# Side-chain swaps in a nanobody against a bacterial BrnT family toxin

Target toxin: MVKFKTYEWDSENTSHILRHEVIPNEVEEACYNNPVLLKTREGRYLALGRSDAGRYLSVVLIPKGKGAVRVITARDMDYKERNLFERKKK

Starting nanobody, numbered sequentially along the chain: QVQLQESGGGLVQAGGSLRLSCAVSGITFSILIMYWYRQAPGKQRELVAIIDTSSNAYYADSAKGRFTISRDNTKNTVYLQMDNLKPEDTAVYYCNAFRNNARYWGQGTQVTVSS

This is the structural model for those sequences.
């Protein structure tokens, strides 16, 4: 299991995820609670995970080295992502 | 040990004001995103306000225009100024910090707004 050590948060990415009604706590929880991680293009990762309250989140991350990540965006999973998450968790 | 200690709650009449404080010790305060939550009897805990490390504030709809979150990094303290209080604001108010997979909660402070 990949566990990220630190999260890069600034006003830009914080305000971006808040437009999707997602808060930084929920993102970190979803990335900690045994997410499904997929490599995507341009060195990014898609993390599909659940917050502590059970919300299904889709998080796009970019590695910054030494276990650090920057959150690019986060939103509720769509139906395809939810299905993929449930298949991989079996 | 990391400690979050809320204070400033109490009984106030509708239309009144209270200022909540949350003192943080045992961790570098300036890097924390700080949160206020509240929980009324029989209801789920709900977000009230967020303040980021650059002191930018974000509010739940129920708090907009009436509540102000602020921080003082020299005192390791986050505040919630609550104005024009209504009976529906009655709840236990909790401060919260979450960073890098570590989370910390205060014990809460009771706010009771009478009509």
């Amino acid at each position: 299991m990949v566990k990220f050590k630190t999260y890069e948060w600034d006003s830009e990415n914080t305000s971006h995820i808040l437009r999707h009604e997602v808060i930084p706590n929920e993102v970190e929880e979803a990335c900690y609670n045994n997410p499904v991680l997929l490599k995507t293009r341009e060195g990014r990762y898609l993390a599909l995970g659940r917050s502590d309250a059970g919300r299904y989140l889709s998080v796009v991350l970019i590695p910054k080295g030494k276990g650090a990540v920057r959150v690019i965006t986060a939103r509720d999973m769509d139906y395809k992502e939810r299905n993929l998450f449930e298949r991989k968790k079996k | 040990q990391v400690q979050l200690q809320e204070s400033g709650g109490g009984l106030v009449q509708a239309g009144g004001s209270l200022r909540l404080s949350c003192a943080v010790s045992g961790i570098t305060f300036s890097i924390l995103i700080m949160y206020w939550y509240r929980q009324a009897p029989g209801k789920q805990r709900e977000l009230v306000a967020i303040i980021d490390t650059s002191s930018n504030a974000y509010y739940a709809d129920s708090a907009k225009g009436r509540f102000t979150i602020s921080r003082d990094n020299t005192k390791n303290t986050v505040y919630l100024q609550m104005d024009n209080l209504k009976p529906e604001d009655t709840a236990v108010y909790y401060c919260n910090a979450f960073r890098n997979n570590a989370r910390y909660w205060g014990q809460g402070t009771q706010v009771t707004v009478s009509s």

All structures and binding outcomes here are computed predictions, and none has been tested experimentally.

## Step 1: R103→L

For the R103→L variant, predicted affinity fell relative to the starting design. In the nanobody's CDR3, R103 had formed salt bridges with the target's E29 and D52. Leucine cannot pair with these acids, which probably explains why no reliable pose emerged. The starting design remained the running best.

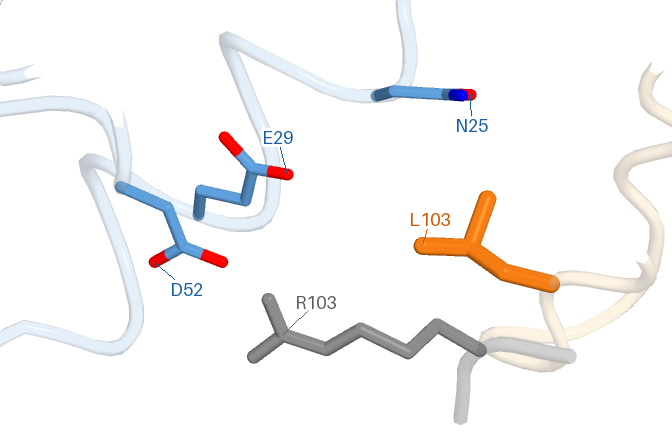
R103→L near the target's N25, E29 and D52, with the old side chain gray, the new one orange and target residues blue. The close-ups each come from a single predicted structure, whose polar contacts are dashed; the description keeps to bonds found in a majority of the models.

## Step 2: N100→E and R103→H

With N100→E and R103→H together, modelled binding got much better. CDR3's N100 had touched the target's T6 and hydrogen-bonded to E28 and the Y7 backbone. E100 gave up those bonds and rested against the target's K5 and T6, where the lysine may favor an acid. H103 replaced arginine's salt bridges with hydrogen bonds to the same acids. Nearby, the nanobody's R99 traded a bond to the target's Y7 backbone for contact with T6. Both swaps were carried forward, though neither could be credited alone.

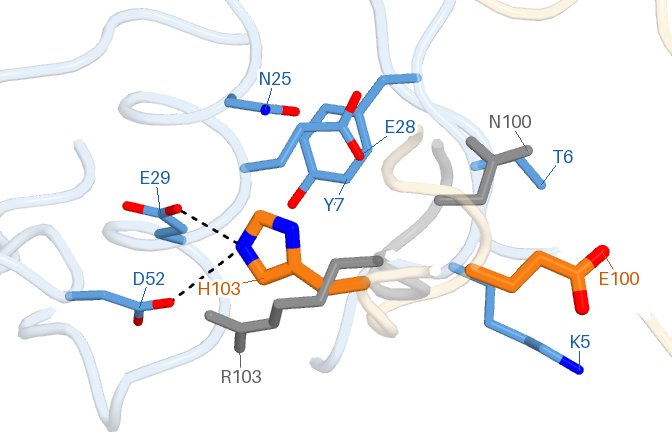
N100→E and R103→H with the target's K5, T6, Y7, E28, E29 and D52.

## Step 3: T53→I and F98→D

The variant with T53→I and F98→D greatly underperformed the running best in predicted binding. T53, in CDR2, had only grazed the target's W9, while F98, in CDR3, had lain against E28 and E29. The variant could not be placed confidently and was dropped. Repulsion between aspartate and those glutamates is plausible, although the isoleucine may have contributed.

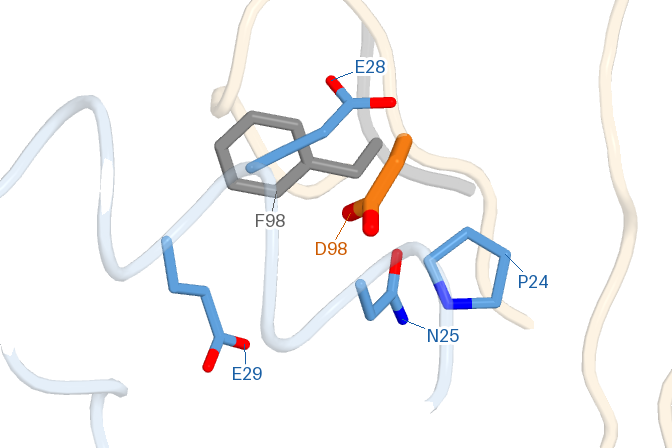
F98→D near the target's N25, E28 and E29, with the variant laid onto the earlier design's pose.

## Step 4: F98→L

For F98→L, computed affinity rose. The nanobody's leucine sat against the target's helical N25 and E28, where phenylalanine had touched E28 and E29. The smaller, flexible side chain apparently fitted this surface better, even though the nanobody's H103 lost its bond to the target's D52. L98 joined the running best.

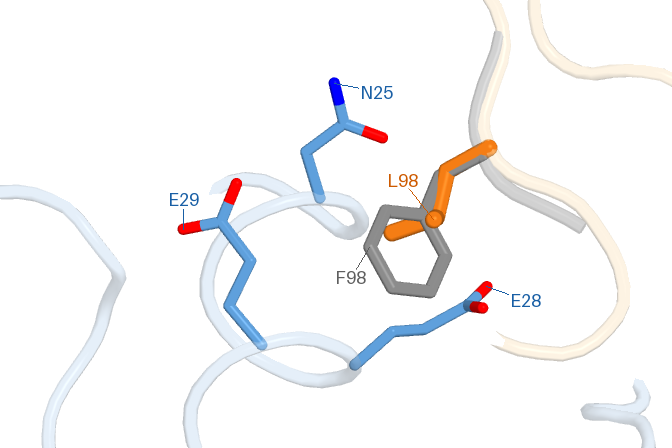
F98→L beside the target's N25, E28 and E29.

## Step 5: L98→W

When it came to L98→W, predicted binding got much worse. Tryptophan hydrogen-bonded to the target's E28 and reached E29 and Y32, but lacked leucine's contact with N25. Its wider reach brought no benefit, perhaps because the bulky ring sat less snugly against the helix.

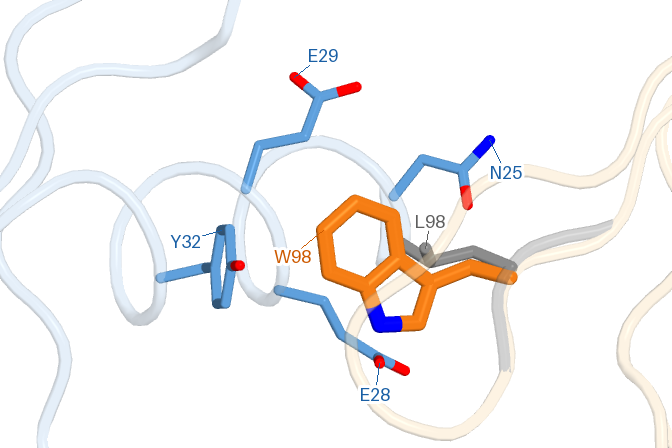
L98→W among the target's N25, E28, E29 and Y32.

## Step 6: L98→I

The L98→I variant fell far short of the running best in modelled binding. Leucine's fit against the target's N25 and E28 gave way to an uncertain pose. Isoleucine is equally large and similarly hydrophobic but branches nearer the backbone, suggesting that shape mattered here.

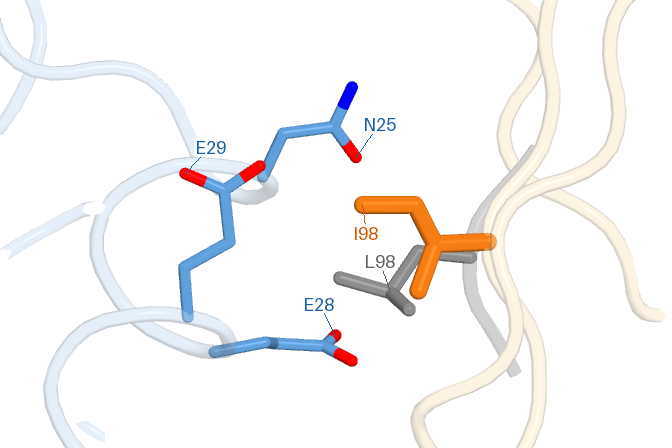
L98→I beside the target's N25, E28 and E29.

## Step 7: Y58→I and E100→L

For Y58→I combined with E100→L, expected affinity dropped sharply. CDR2's Y58 had covered the target's helical T14 and L18, and the nanobody's E100 had touched K5 and T6. No dependable pose remained. Losing either the broad ring or the charge could have been responsible.

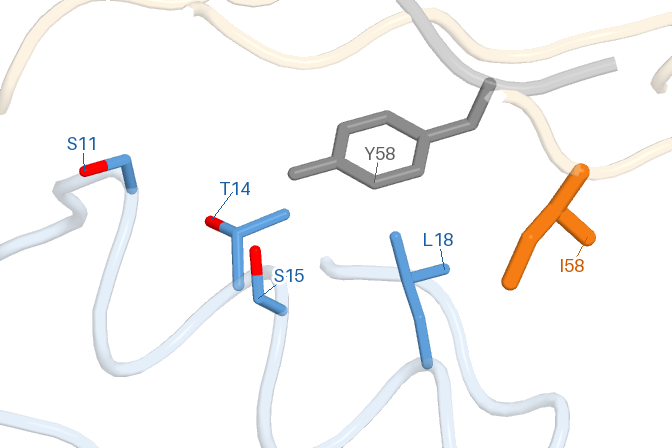
Y58→I near the target's S11, T14, S15 and L18.

## Step 8: L98→A

With L98→A, computed binding got far worse. Alanine scarcely reached the target's N25 and E28, against which leucine had nestled. A methyl group was probably too short to fill the space, so the running best kept L98.

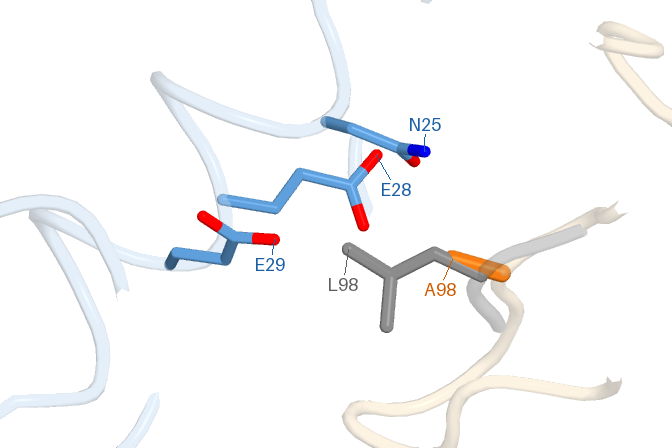
L98→A facing the target's N25, E28 and E29.

## Step 9: N101→G

The N101→G variant badly underperformed the running best in predicted binding. CDR3's N101 had hydrogen-bonded to the target's F4 backbone and leaned on Y32, whereas glycine only brushed Y32. The nanobody's Y37 also lost its bond to the target's N25, and R99 and E100 slipped off T6. New bonds from the nanobody's R99 and H103, to the target's K5 backbone and D52 respectively, did not compensate. Asparagine probably anchored a loop that glycine left more flexible.

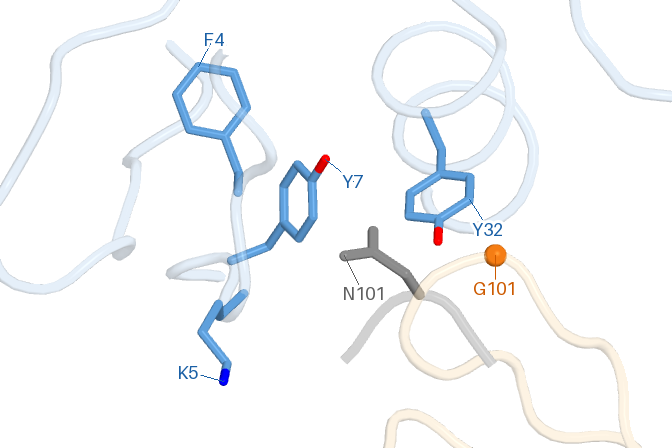
N101→G near the target's F4, K5, Y7 and Y32.

## Step 10: E100→N and H103→R

For the double reversion E100→N and H103→R, modelled affinity fell steeply. The nanobody's N100 regained its bond to the target's Y7 backbone, and R103 its salt bridges with E29 and D52. These attractive-looking contacts did not explain the loss. The result did support keeping E100 and H103 as a pair alongside L98.

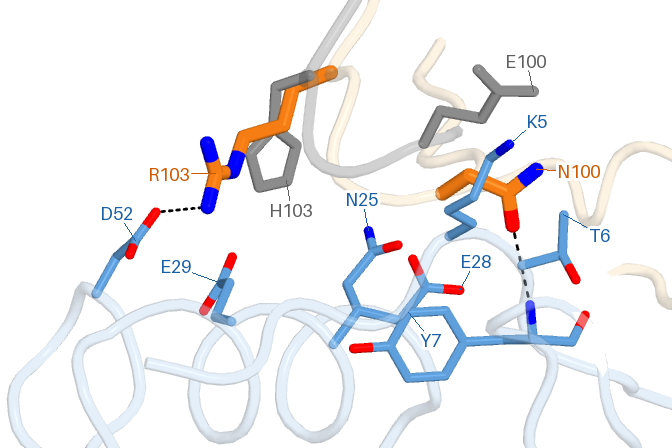
E100→N and H103→R with the target's K5, T6, Y7, E28, E29 and D52.

## Step 11: E100→R

When it came to E100→R, predicted binding worsened greatly. Glutamate had lain against the target's K5 and T6, but the arginine variant found no convincing pose. A longer, positive side chain may have been unwelcome beside the lysine, and E100 stayed.

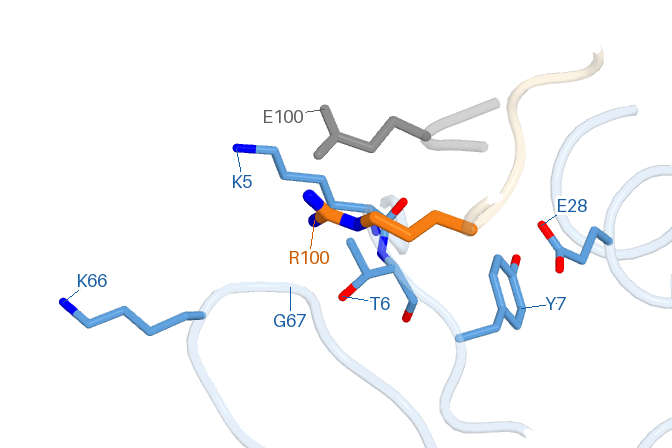
E100→R near the target's K5, T6 and K66, with the variant laid onto the earlier design's pose.

## Step 12: I33→F

The I33→F variant outperformed the running best in computed binding. Like isoleucine, this CDR1 phenylalanine touched the target's W9 and P24, and its flat ring plausibly matched their rings better. Elsewhere, the nanobody's L98 gained contact with the target's Y32, and H103 gained bonds to Y32 and D52, although R99 eased away from T6. F33 was carried forward.

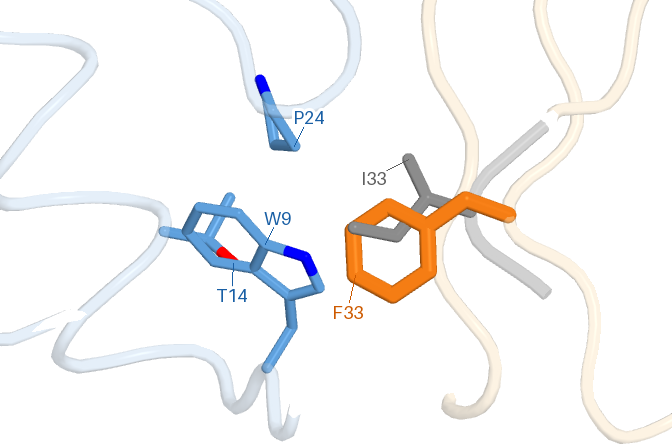
I33→F beside the target's W9, T14 and P24.

## Step 13: F33→L and R99→K

For F33→L with R99→K, predicted affinity fell markedly. Leucine still touched the target's W9 and P24, and lysine, like arginine, hardly met T6. However, the nanobody's L98 and H103 both lost contact with the target's Y32. This was consistent with F33 helping to seat CDR3, though the lysine's share could not be separated.

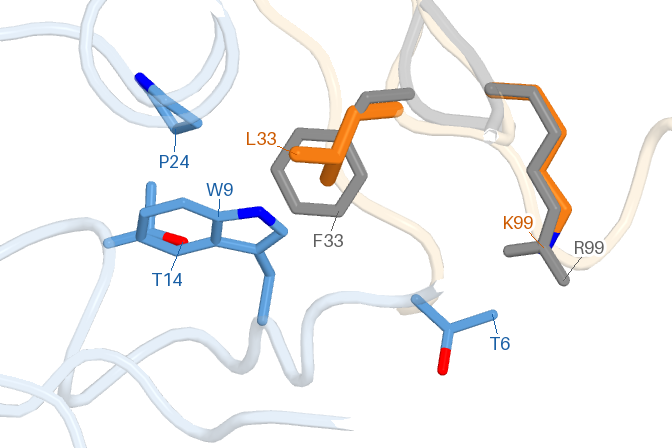
F33→L and R99→K with the target's T6, W9, T14 and P24.

## Step 14: H103→Y

With H103→Y, modelled binding got much worse. Histidine had hydrogen-bonded to the target's E29, Y32 and D52, while the tyrosine variant had no trustworthy pose. Tyrosine's longer, rigid side chain probably could not present its hydroxyl to the same partners.

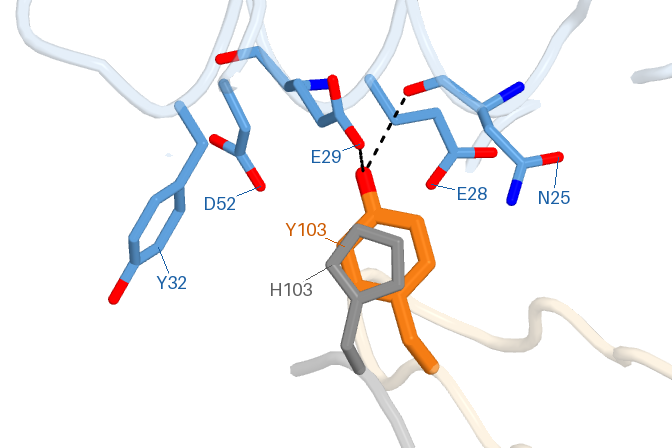
H103→Y near the target's E29, Y32 and D52.

## Step 15: R99→N and E100→Y

The variant with R99→N and E100→Y trailed the running best by a wide margin in predicted binding. In CDR3, R99 had skimmed the target's T6 and E100 had rested on it. The new pose was unreliable. Another loss of the acid at position 100 was suggestive, but either swap might have disturbed the loop.

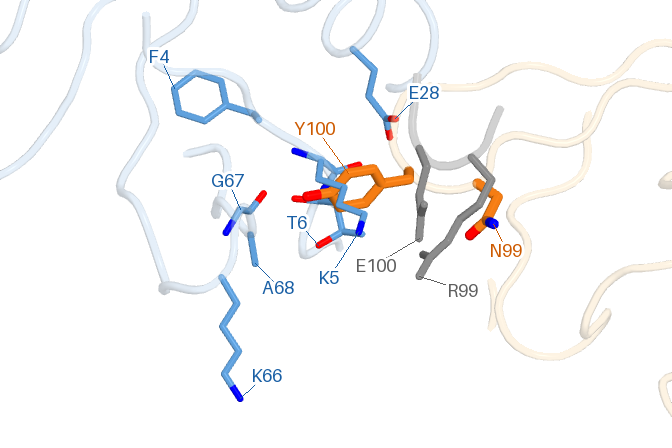
R99→N and E100→Y near the target's K5, T6 and E28, with the variant laid onto the earlier design's pose.

## Step 16: Y58→L

For Y58→L, expected affinity declined sharply. Without the nanobody's tyrosine against the target's T14 and L18, the complex could not be modelled with confidence. Hydrophobicity alone seemed insufficient, perhaps because leucine covers less of the helix.

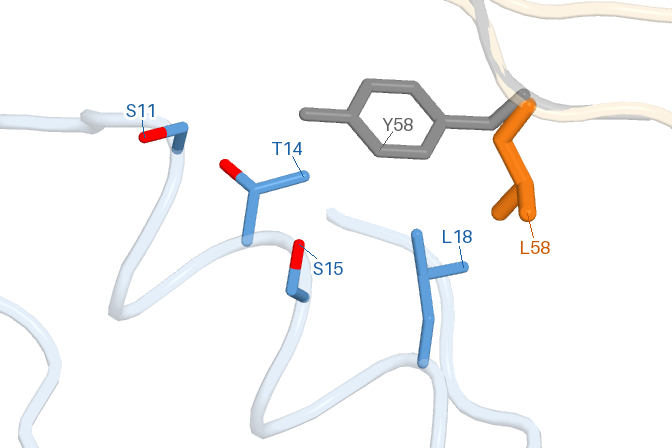
Y58→L near the target's T14, S15 and L18, with the variant laid onto the earlier design's pose.

## Step 17: Y58→T

When it came to Y58→T, computed binding got far worse, and the pose was again uncertain. Threonine retained a hydroxyl but probably lacked the reach to span the target's T14 and L18 as tyrosine had. Y58 was kept.

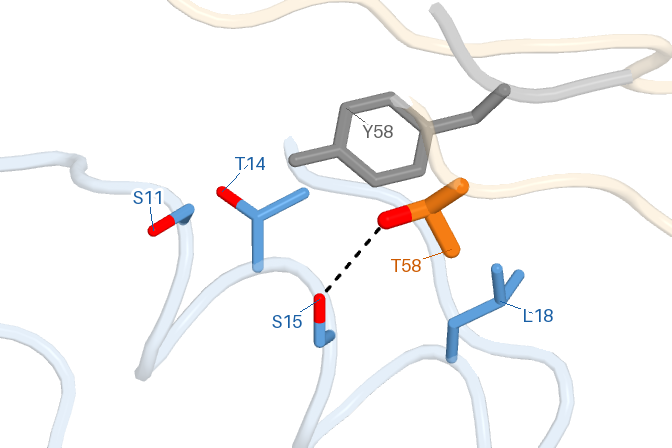
Y58→T near the target's T14, S15 and L18.

## The resulting design

The best design overall came from step 12 and carried I33→F, F98→L, N100→E and R103→H. Its interface was modelled with confidence, and its predicted binding was far better than the starting design's.

Final nanobody: QVQLQESGGGLVQAGGSLRLSCAVSGITFSILFMYWYRQAPGKQRELVAIIDTSSNAYYADSAKGRFTISRDNTKNTVYLQMDNLKPEDTAVYYCNALRENAHYWGQGTQVTVSS

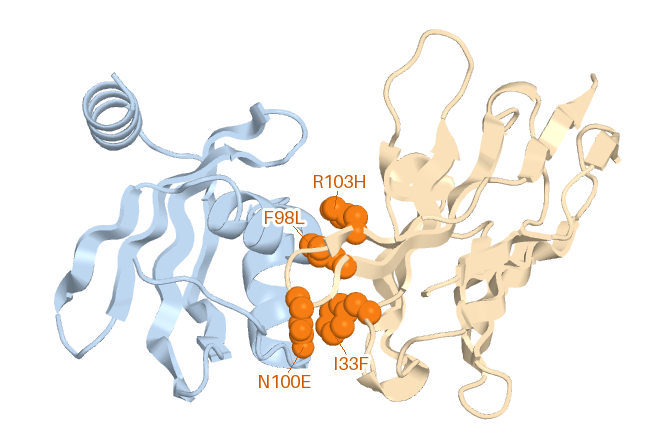
The final complex, with the target pale blue, the nanobody pale orange and side chains differing from the start as orange spheres.

## What the target wants from a binder

The predictions favored aromatic side chains at two nanobody positions: F33 against the target's W9 and P24, and Y58 across T14 and L18. In CDR3, they favored leucine at 98, against the target's N25, E28 and Y32, and asparagine at 101, bonded to the F4 backbone. They also preferred glutamate at 100, beside the target's T6, paired with histidine at 103, bonded to E29, Y32 and D52.

The nanobody's Y35, Y37 and N96 hydrogen-bonded to the target's N25, while L47 and I50 covered I23. These positions were never varied, so their preferences remained untested.

The predictions argued against smaller, nonaromatic residues at nanobody position 58, bulky, tiny or β-branched ones at 98, arginine at 100, glycine at 101, and leucine or tyrosine at 103. Extra hydrogen bonds and salt bridges did not guarantee better predicted binding, and side-chain shape appeared to be the more useful guide.